Engineer: Which surface of the target, the chemotaxis protein CheW from Geobacter sp., does this minibinder cover?

The target sequence is MSGEGARLIVFPVAGRSHALALQQAAEVLEGMPAHPVPGVPPFLDEAVNVHGRIVPVLDLAPFLGLGPRTAGGAIIVLDRQVAELALRGGGGVSILPADRVTGAAESDRPEIERYLLMARERVALLAVERLVGLVEEQLSNSMWRINGQDSDDRG

The starting binder is MDQKELLEYLSSLKGLELSEDDIKELAIKMVQSIIRKEISPVGEVSKVLIRIIELASKSGRKDQGREHLEFPKNITGNDPDYKEDIEEMEEGLS

Here is the predicted structure of the unmutated complex.
Amino acid sequence: MSGEGARLIVFPVAGRSHALALQQAAEVLEGMPAHPVPGVPPFLDEAVNVHGRIVPVLDLAPFLGLGPRTAGGAIIVLDRQVAELALRGGGGVSILPADRVTGAAESDRPEIERYLLMARERVALLAVERLVGLVEEQLSNSMWRINGQDSDDRG
Amino acid sequence: MDQKELLEYLSSLKGLELSEDDIKELAIKMVQSIIRKEISPVGEVSKVLIRIIELASKSGRKDQGREHLEFPKNITGNDPDYKEDIEEMEEGLS
């Protein structure tokens, strides 16, 4: 936001604009098939092959409670130093200079660093490190359920 | 699970036919370990994940609904119109 040449990846999640800093991403994949991974909760049950790395794909719409599972759309592969994770919002992406931000507001949501005003639009800037922590937490909760305490039906 | 534990677990499975539940348990543990940065999804780890994905395909994928595209319409999926909408809004401000 503050640096010259800083850029944002802007993308929709269930019709609501989100962003992350370009430096947090390693690449954006379009048209890349994702593969189902058995047993993993639906918000993270796909993986993409990124040059020999098998990276889990987070489906942001259901994970954030904004909408149903998405099909297609660009996959944003995070920088490895940030996380071994990729994000799917369900739509395309735009890369915009951060000097288009004309205001900001605080967020009370752990996954949102702050809200940005860009042109006529409120854009949720993802708190990527906290988002990754939330993913790990939810995955741990789902492992408990998969290992049988809530699955008494034998079926 | 770290890489040593993974390799030991895999060694214990050599020559055994994994049940569907065993495959699911291994997959979620590996994904969790990747998210925690306890293992890296390259090399031997990636080969195991690829094998898990292949085995799930052979078993007929009981979660077929996740691959079914009958959910509500996809508004944007690789849709260049979204980029054009953004550019139009930016031009309207200048």
């Amino acid at each position: 936001m503050s640096g010259e040449g800083a850029r944002l990846i802007v993308f929709p999640v269930a019709g609501r604009s989100h962003a992350l800093a370009l430096q947090q991403a390693a690449e954006v994949l379009e048209g890349m098939p994702a593969h189902p991974v058995p047993g993993v909760p639906p918000f993270l049950d796909e993986a993409v092959n990124v040059h020999g790395r098998i990276v889990p794909v987070l489906d942001l719409a259901p994970f954030l409670g904004l909408g149903p599972r998405t099909a297609g759309g660009a996959i944003i592969v995070l920088d490895r130093q940030v996380a071994e994770l990729a994000l799917r919002g369900g739509g395309g992406v735009s890369i915009l200079p951060a000097d288009r931000v004309t205001g900001a507001a605080e967020s009370d949501r752990p996954e949102i660093e702050r809200y940005l005003l860009m042109a006529r639009e409120r854009v949720a800037l993802l708190a990527v490190e906290r988002l990754v922590g939330l993913v790990e937490e939810q995955l741990s909760n789902s492992m408990w359920r998969i290992n049988g305490q809530d699955s008494d039906d034998r079926g | 699970m770290d890489q040593k534990e993974l390799l030991e677990y895999l060694s214990s499975l050599k020559g055994l036919e994994l049940s569907e539940d065993d495959i699911k348990e291994l997959a979620i543990k590996m994904v969790q370990s990747i998210i925690r940065k306890e293992i890296s999804p390259v090399g031997e780890v990636s080969k195991v994940l690829i094998r898990i994905i292949e085995l799930a395909s052979k078993s007929g994928r009981k979660d077929q609904g996740r691959e079914h595209l009958e959910f509500p319409k996809n508004i944007t999926g690789n849709d260049p119109d979204y980029k054009e909408d953004i550019e139009e809004m930016e031009e309207g401000l200048s």

Analyst: It covers a largely nonpolar patch formed by a proline-rich loop, neighbouring strands and a helix, with charged residues at the edge. The binder's second helix lies across it, touching target V40, P56, L139 and M143, while its third helix meets target I54. Every structure and outcome here comes from a prediction model, and none is measured in an assay.

Engineer: With the starting binder as the reference, what does K to F at position 24 do?

Analyst: The mutant is predicted to bind much worse. In the binder's second helix, K24 rests against target P38 and G39. Phenylalanine reaches the same pair, but the pose shifts. A rigid ring may fit this loop less easily than a flexible lysine.

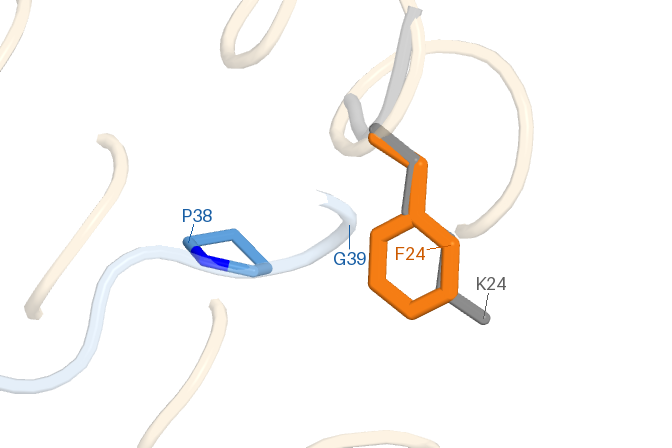
Binder K24 (gray, old) and F24 (orange, new) are shown with target P38 and G39 (blue). In every panel, a dashed line is a polar contact in that particular model; the text follows the consensus of the predictions, so the two can differ.

Engineer: What about R to D at position 36?

Analyst: Predicted binding is far weaker. Binder R36, at the end of the second helix, forms a salt bridge with target E136 and a hydrogen bond to S140. The mutant has no reliable pose, so repulsion between aspartate and E136 is only an inference.

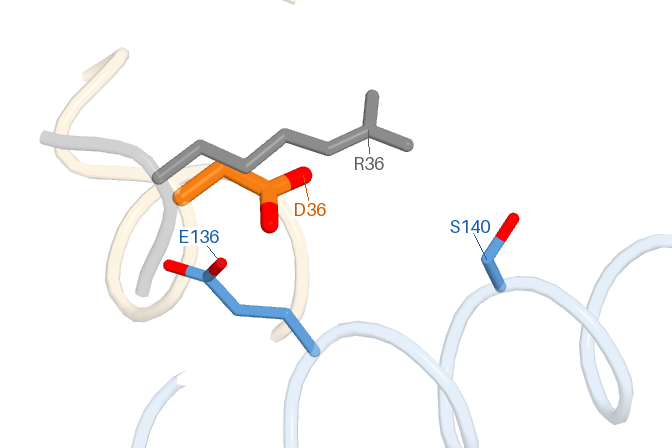
The swap of R to D at position 36 is shown with target E136 and S140.

Engineer: And P to E at position 41?

Analyst: That is predicted to be harmless, with about the same binding, so the reference stays. In a binder loop, P41 makes a backbone hydrogen bond with target I54 and touches I54 and E84. Glutamate only grazes target G52 and R53, in a different pose, so the tie may reflect another way of docking.

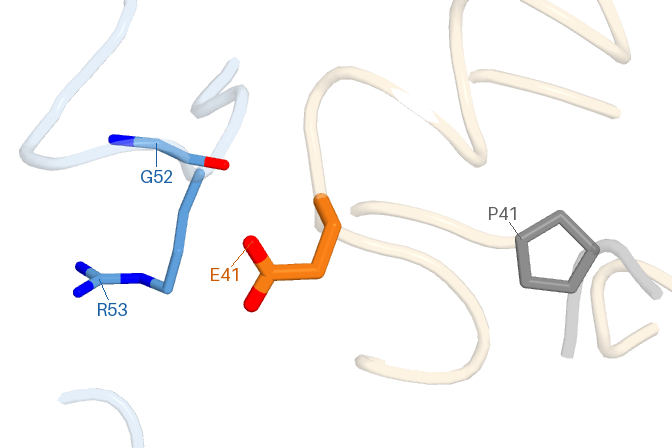
P to E at position 41 appears near target G52 and R53, with the old binder overlaid on the new pose.

Engineer: How does R to N at position 36 fare?

Analyst: It is predicted to be very harmful. Short, neutral asparagine hardly reaches target E136, and both the salt bridge and the S140 hydrogen bond go. As the pose shifts, binder I35 also leaves E136. Merely avoiding a negative charge seems insufficient.

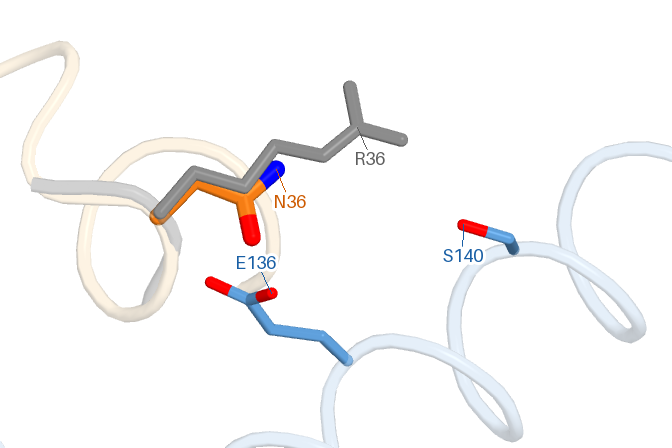
R to N at position 36 is drawn with target E136 and S140.

Engineer: What happens with E to Q at position 67?

Analyst: Predicted binding is stronger, and this mutant becomes the reference. Position 67, in the binder's fourth helix, has no consistent target contact with either side chain. The swap removes a negative charge at nearly constant size and the pose shifts, but contacts don't explain the gain.

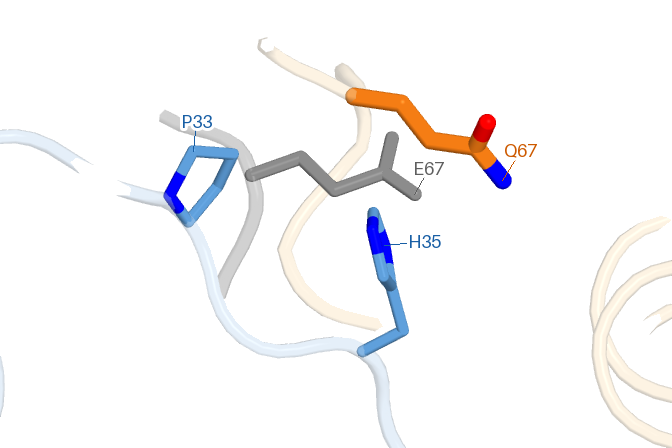
E to Q at position 67 appears near target P33 and H35, with the old binder overlaid on the new pose.

Engineer: With Q67 carried forward, what about N to D at position 74?

Analyst: This one is predicted to bind worse. Neither residue holds a contact with the target from this spot in the fourth helix. The pose shifts, and binder I28 loses target L139. The added negative charge might matter, but the link is unclear.

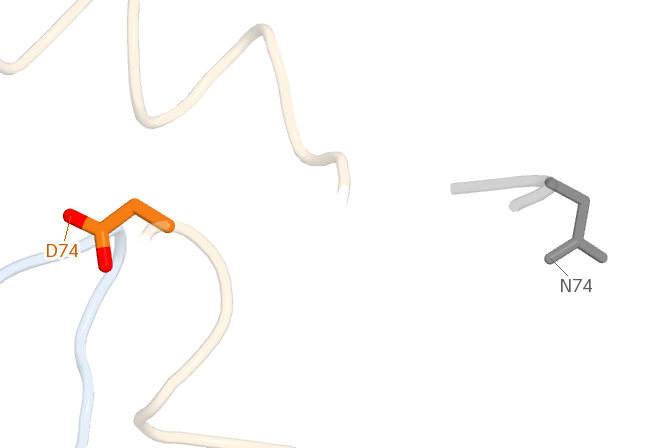
N to D at position 74 is shown with the old binder overlaid on the new pose and no target residue close enough to draw.

Engineer: And L to A at position 26?

Analyst: The swap is predicted to be very harmful, though neither side chain has a stable target contact. The second helix resettles: binder E25 gains target M143, while Q32 loses it and I34 loses target E84. Leucine may support the binder's own fold in a way that small alanine cannot.

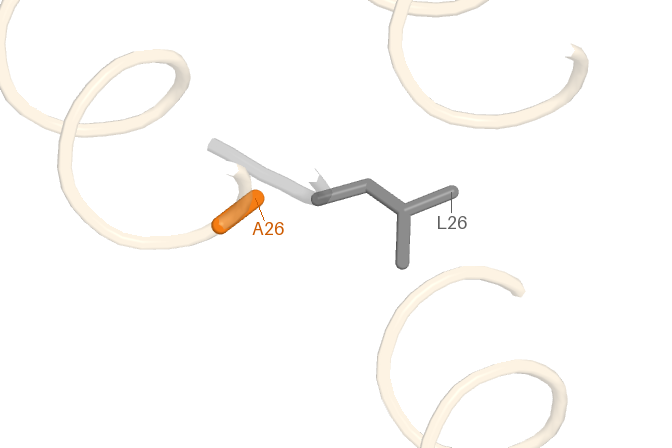
L to A at position 26 is shown with no target residue close enough to draw.

Engineer: What does Q to M at position 32 give?

Analyst: Much weaker predicted binding. Binder Q32 lies against L139 and M143 of the target helix and hydrogen bonds to S140. Methionine touches L139 and S140 but loses that bond and M143, while binder I28, V31 and I35 each lose a nonpolar contact. The amide probably helps hold the helices in register.

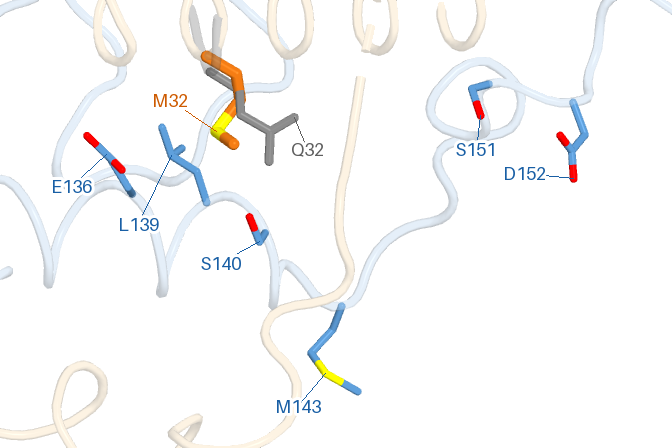
Q to M at position 32 is drawn with target E136, L139, S140, M143, S151 and D152.

Engineer: How about R to D at position 36, now alongside Q67?

Analyst: Here too the mutant is predicted to bind far worse. This time there is a pose to inspect, and it puts aspartate close to target E136, replacing a salt bridge with like charges. Binder V31 also loses target L44, and Q32 loses M143.

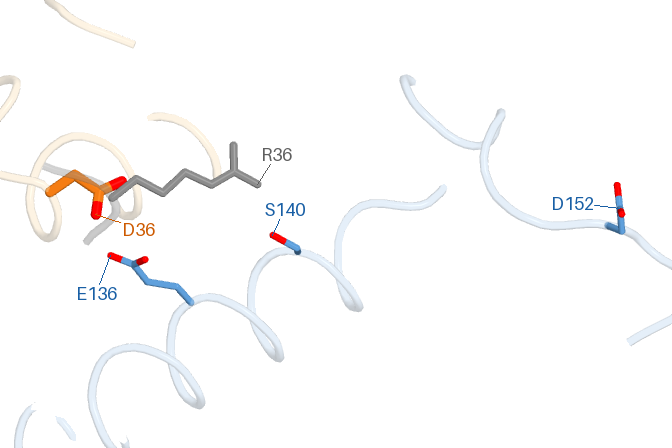
R to D at position 36 is drawn with target E136, S140 and D152.

Engineer: And R to H at that position?

Analyst: Predicted binding is again much weaker. Histidine touches target E136 and hydrogen bonds to it, but the salt bridge and the bond to S140 are gone. It is shorter than arginine and mostly neutral. Together, the three replacements suggest that this site needs reach and positive charge.

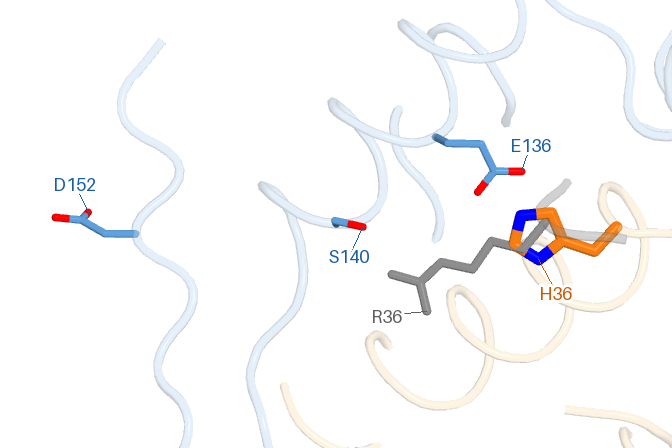
R to H at position 36 is drawn with target E136, S140 and D152.

Engineer: What about P to Y at position 41?

Analyst: It is predicted to be harmful. Tyrosine leans on target R53 and hydrogen bonds to it, giving up proline's contacts with I54 and E84. Glutamate lost those too without a penalty, on the earlier reference, so that loss alone is an incomplete explanation. The bulky ring may suit this loop poorly.

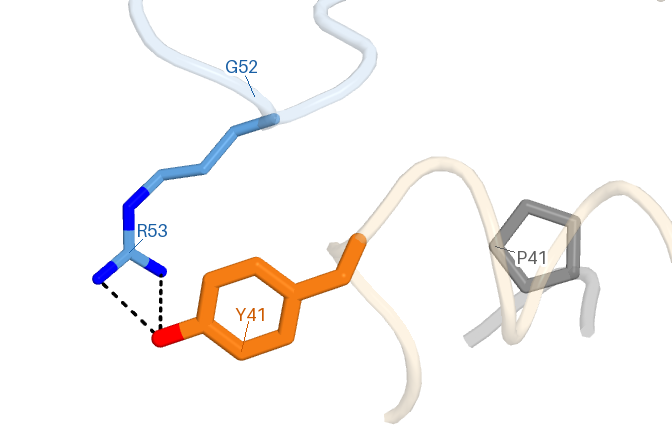
P to Y at position 41 appears near target G52 and R53, with the old binder overlaid on the new pose.

Engineer: How does K to N at position 62 turn out?

Analyst: The mutant is predicted to bind much worse. This fourth-helix position has no lasting target contact before or after. Yet in the shifted pose, binder S40 loses its hydrogen bond to target R80, P41 no longer rests on I54, and S46 loses its bond to G52. The effect looks indirect, perhaps through charge or helix stability.

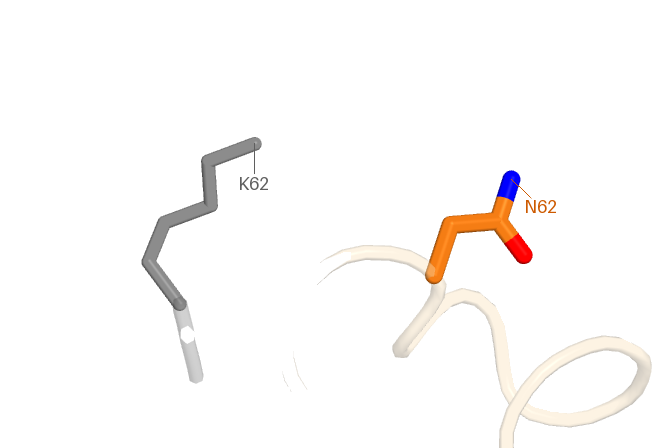
K to N at position 62 is shown with the old binder overlaid on the new pose and no target residue close enough to draw.

Engineer: And L to Y at position 49?

Analyst: Predicted binding is weaker. From the third helix, binder L49 makes a nonpolar contact with target I54. Tyrosine instead hydrogen bonds to the backbone of target P38, and binder V31 and Q32 lose target V40 and L139, respectively. One polar bond apparently fails to repay that packing.

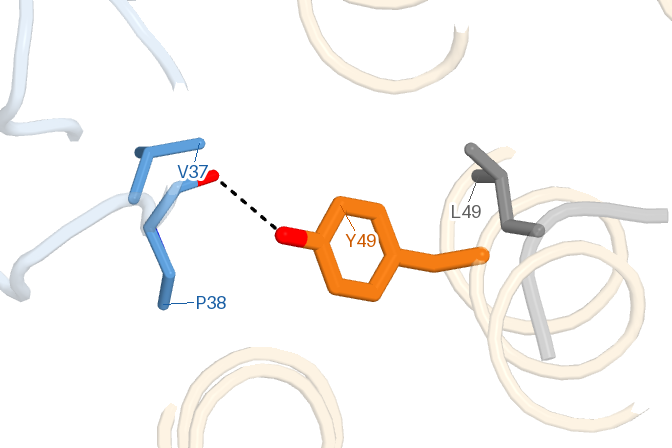
L to Y at position 49 appears near target V37 and P38, with the old binder overlaid on the new pose.

Engineer: What comes of S to E at position 46?

Analyst: That swap is predicted to be very harmful. Binder S46, also in the third helix, touches target I54 and hydrogen bonds to the backbone of G52. Glutamate keeps no regular contact, and the binder docks differently. It is probably too long and charged for such a close approach.

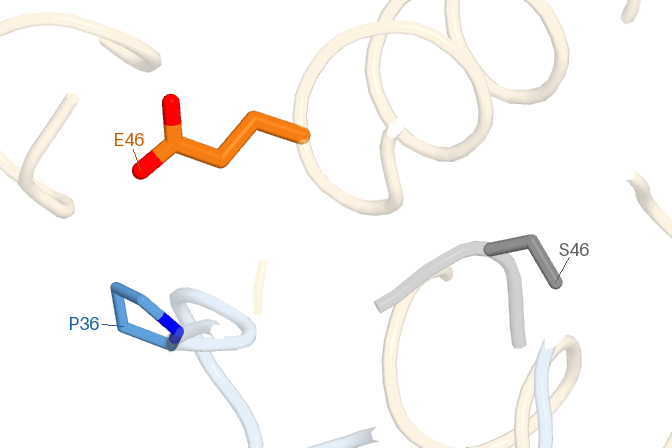
S to E at position 46 appears near target P36, with the old binder overlaid on the new pose.

Engineer: And P to A at position 72?

Analyst: The mutant is predicted to bind far better and becomes the reference. Neither residue has a persistent target contact, but removing proline may let the fourth helix form more regularly. The pose shifts: binder D21 gains target R145, E25 gains M143 and I34 gains I54, while K24 loses P38, Q32 loses M143 and I34 loses E84. Most of those changes also occur in weaker mutants, so they don't explain the gain by themselves.

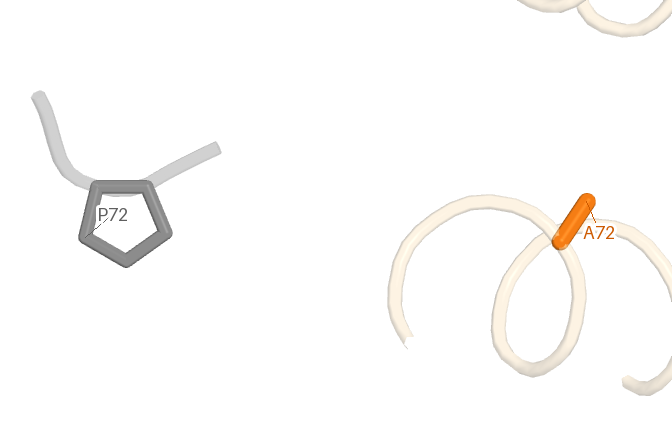
P to A at position 72 is shown with the old binder overlaid on the new pose and no target residue close enough to draw.

Engineer: Which design is best overall?

Analyst: The one carrying E to Q at position 67 and P to A at position 72: MDQKELLEYLSSLKGLELSEDDIKELAIKMVQSIIRKEISPVGEVSKVLIRIIELASKSGRKDQGRQHLEFAKNITGNDPDYKEDIEEMEEGLS

It is predicted to bind far better than the start, with a confidently modelled interface. Its fourth helix now lies along the target's proline-rich loop. Binder Q67 and H68 touch target P38, while F71 covers H35 through P38 and A47.

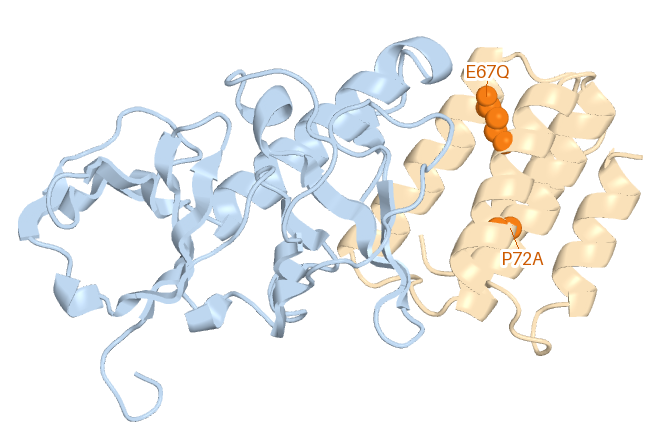
The final complex shows the target in pale blue, the binder in pale orange and the changed side chains as orange spheres.

Engineer: So what does this target want from a binder?

Analyst: The predictions favor nonpolar side chains at binder positions 28, 31, 34 and 35, covering target V40, I54, P56, L85, L139 and M143, with F71 against the loop, though these positions are not varied here. At the edge, they favor arginine at 36 for target E136 and glutamine at 32 for S140. Binder D21 adds a salt bridge with target R145, and positions 35, 40 and 42 make backbone hydrogen bonds with target E84, I54 and G52.

They also favor keeping L26, S46, L49 and K62, with glutamine at 67 and alanine at 72, so residues without direct contacts deserve attention too. They disfavor the aromatic rings tried at 24, 41 and 49, acids at 36, 46 and 74, and shorter neutral substitutes for the arginine facing target E136.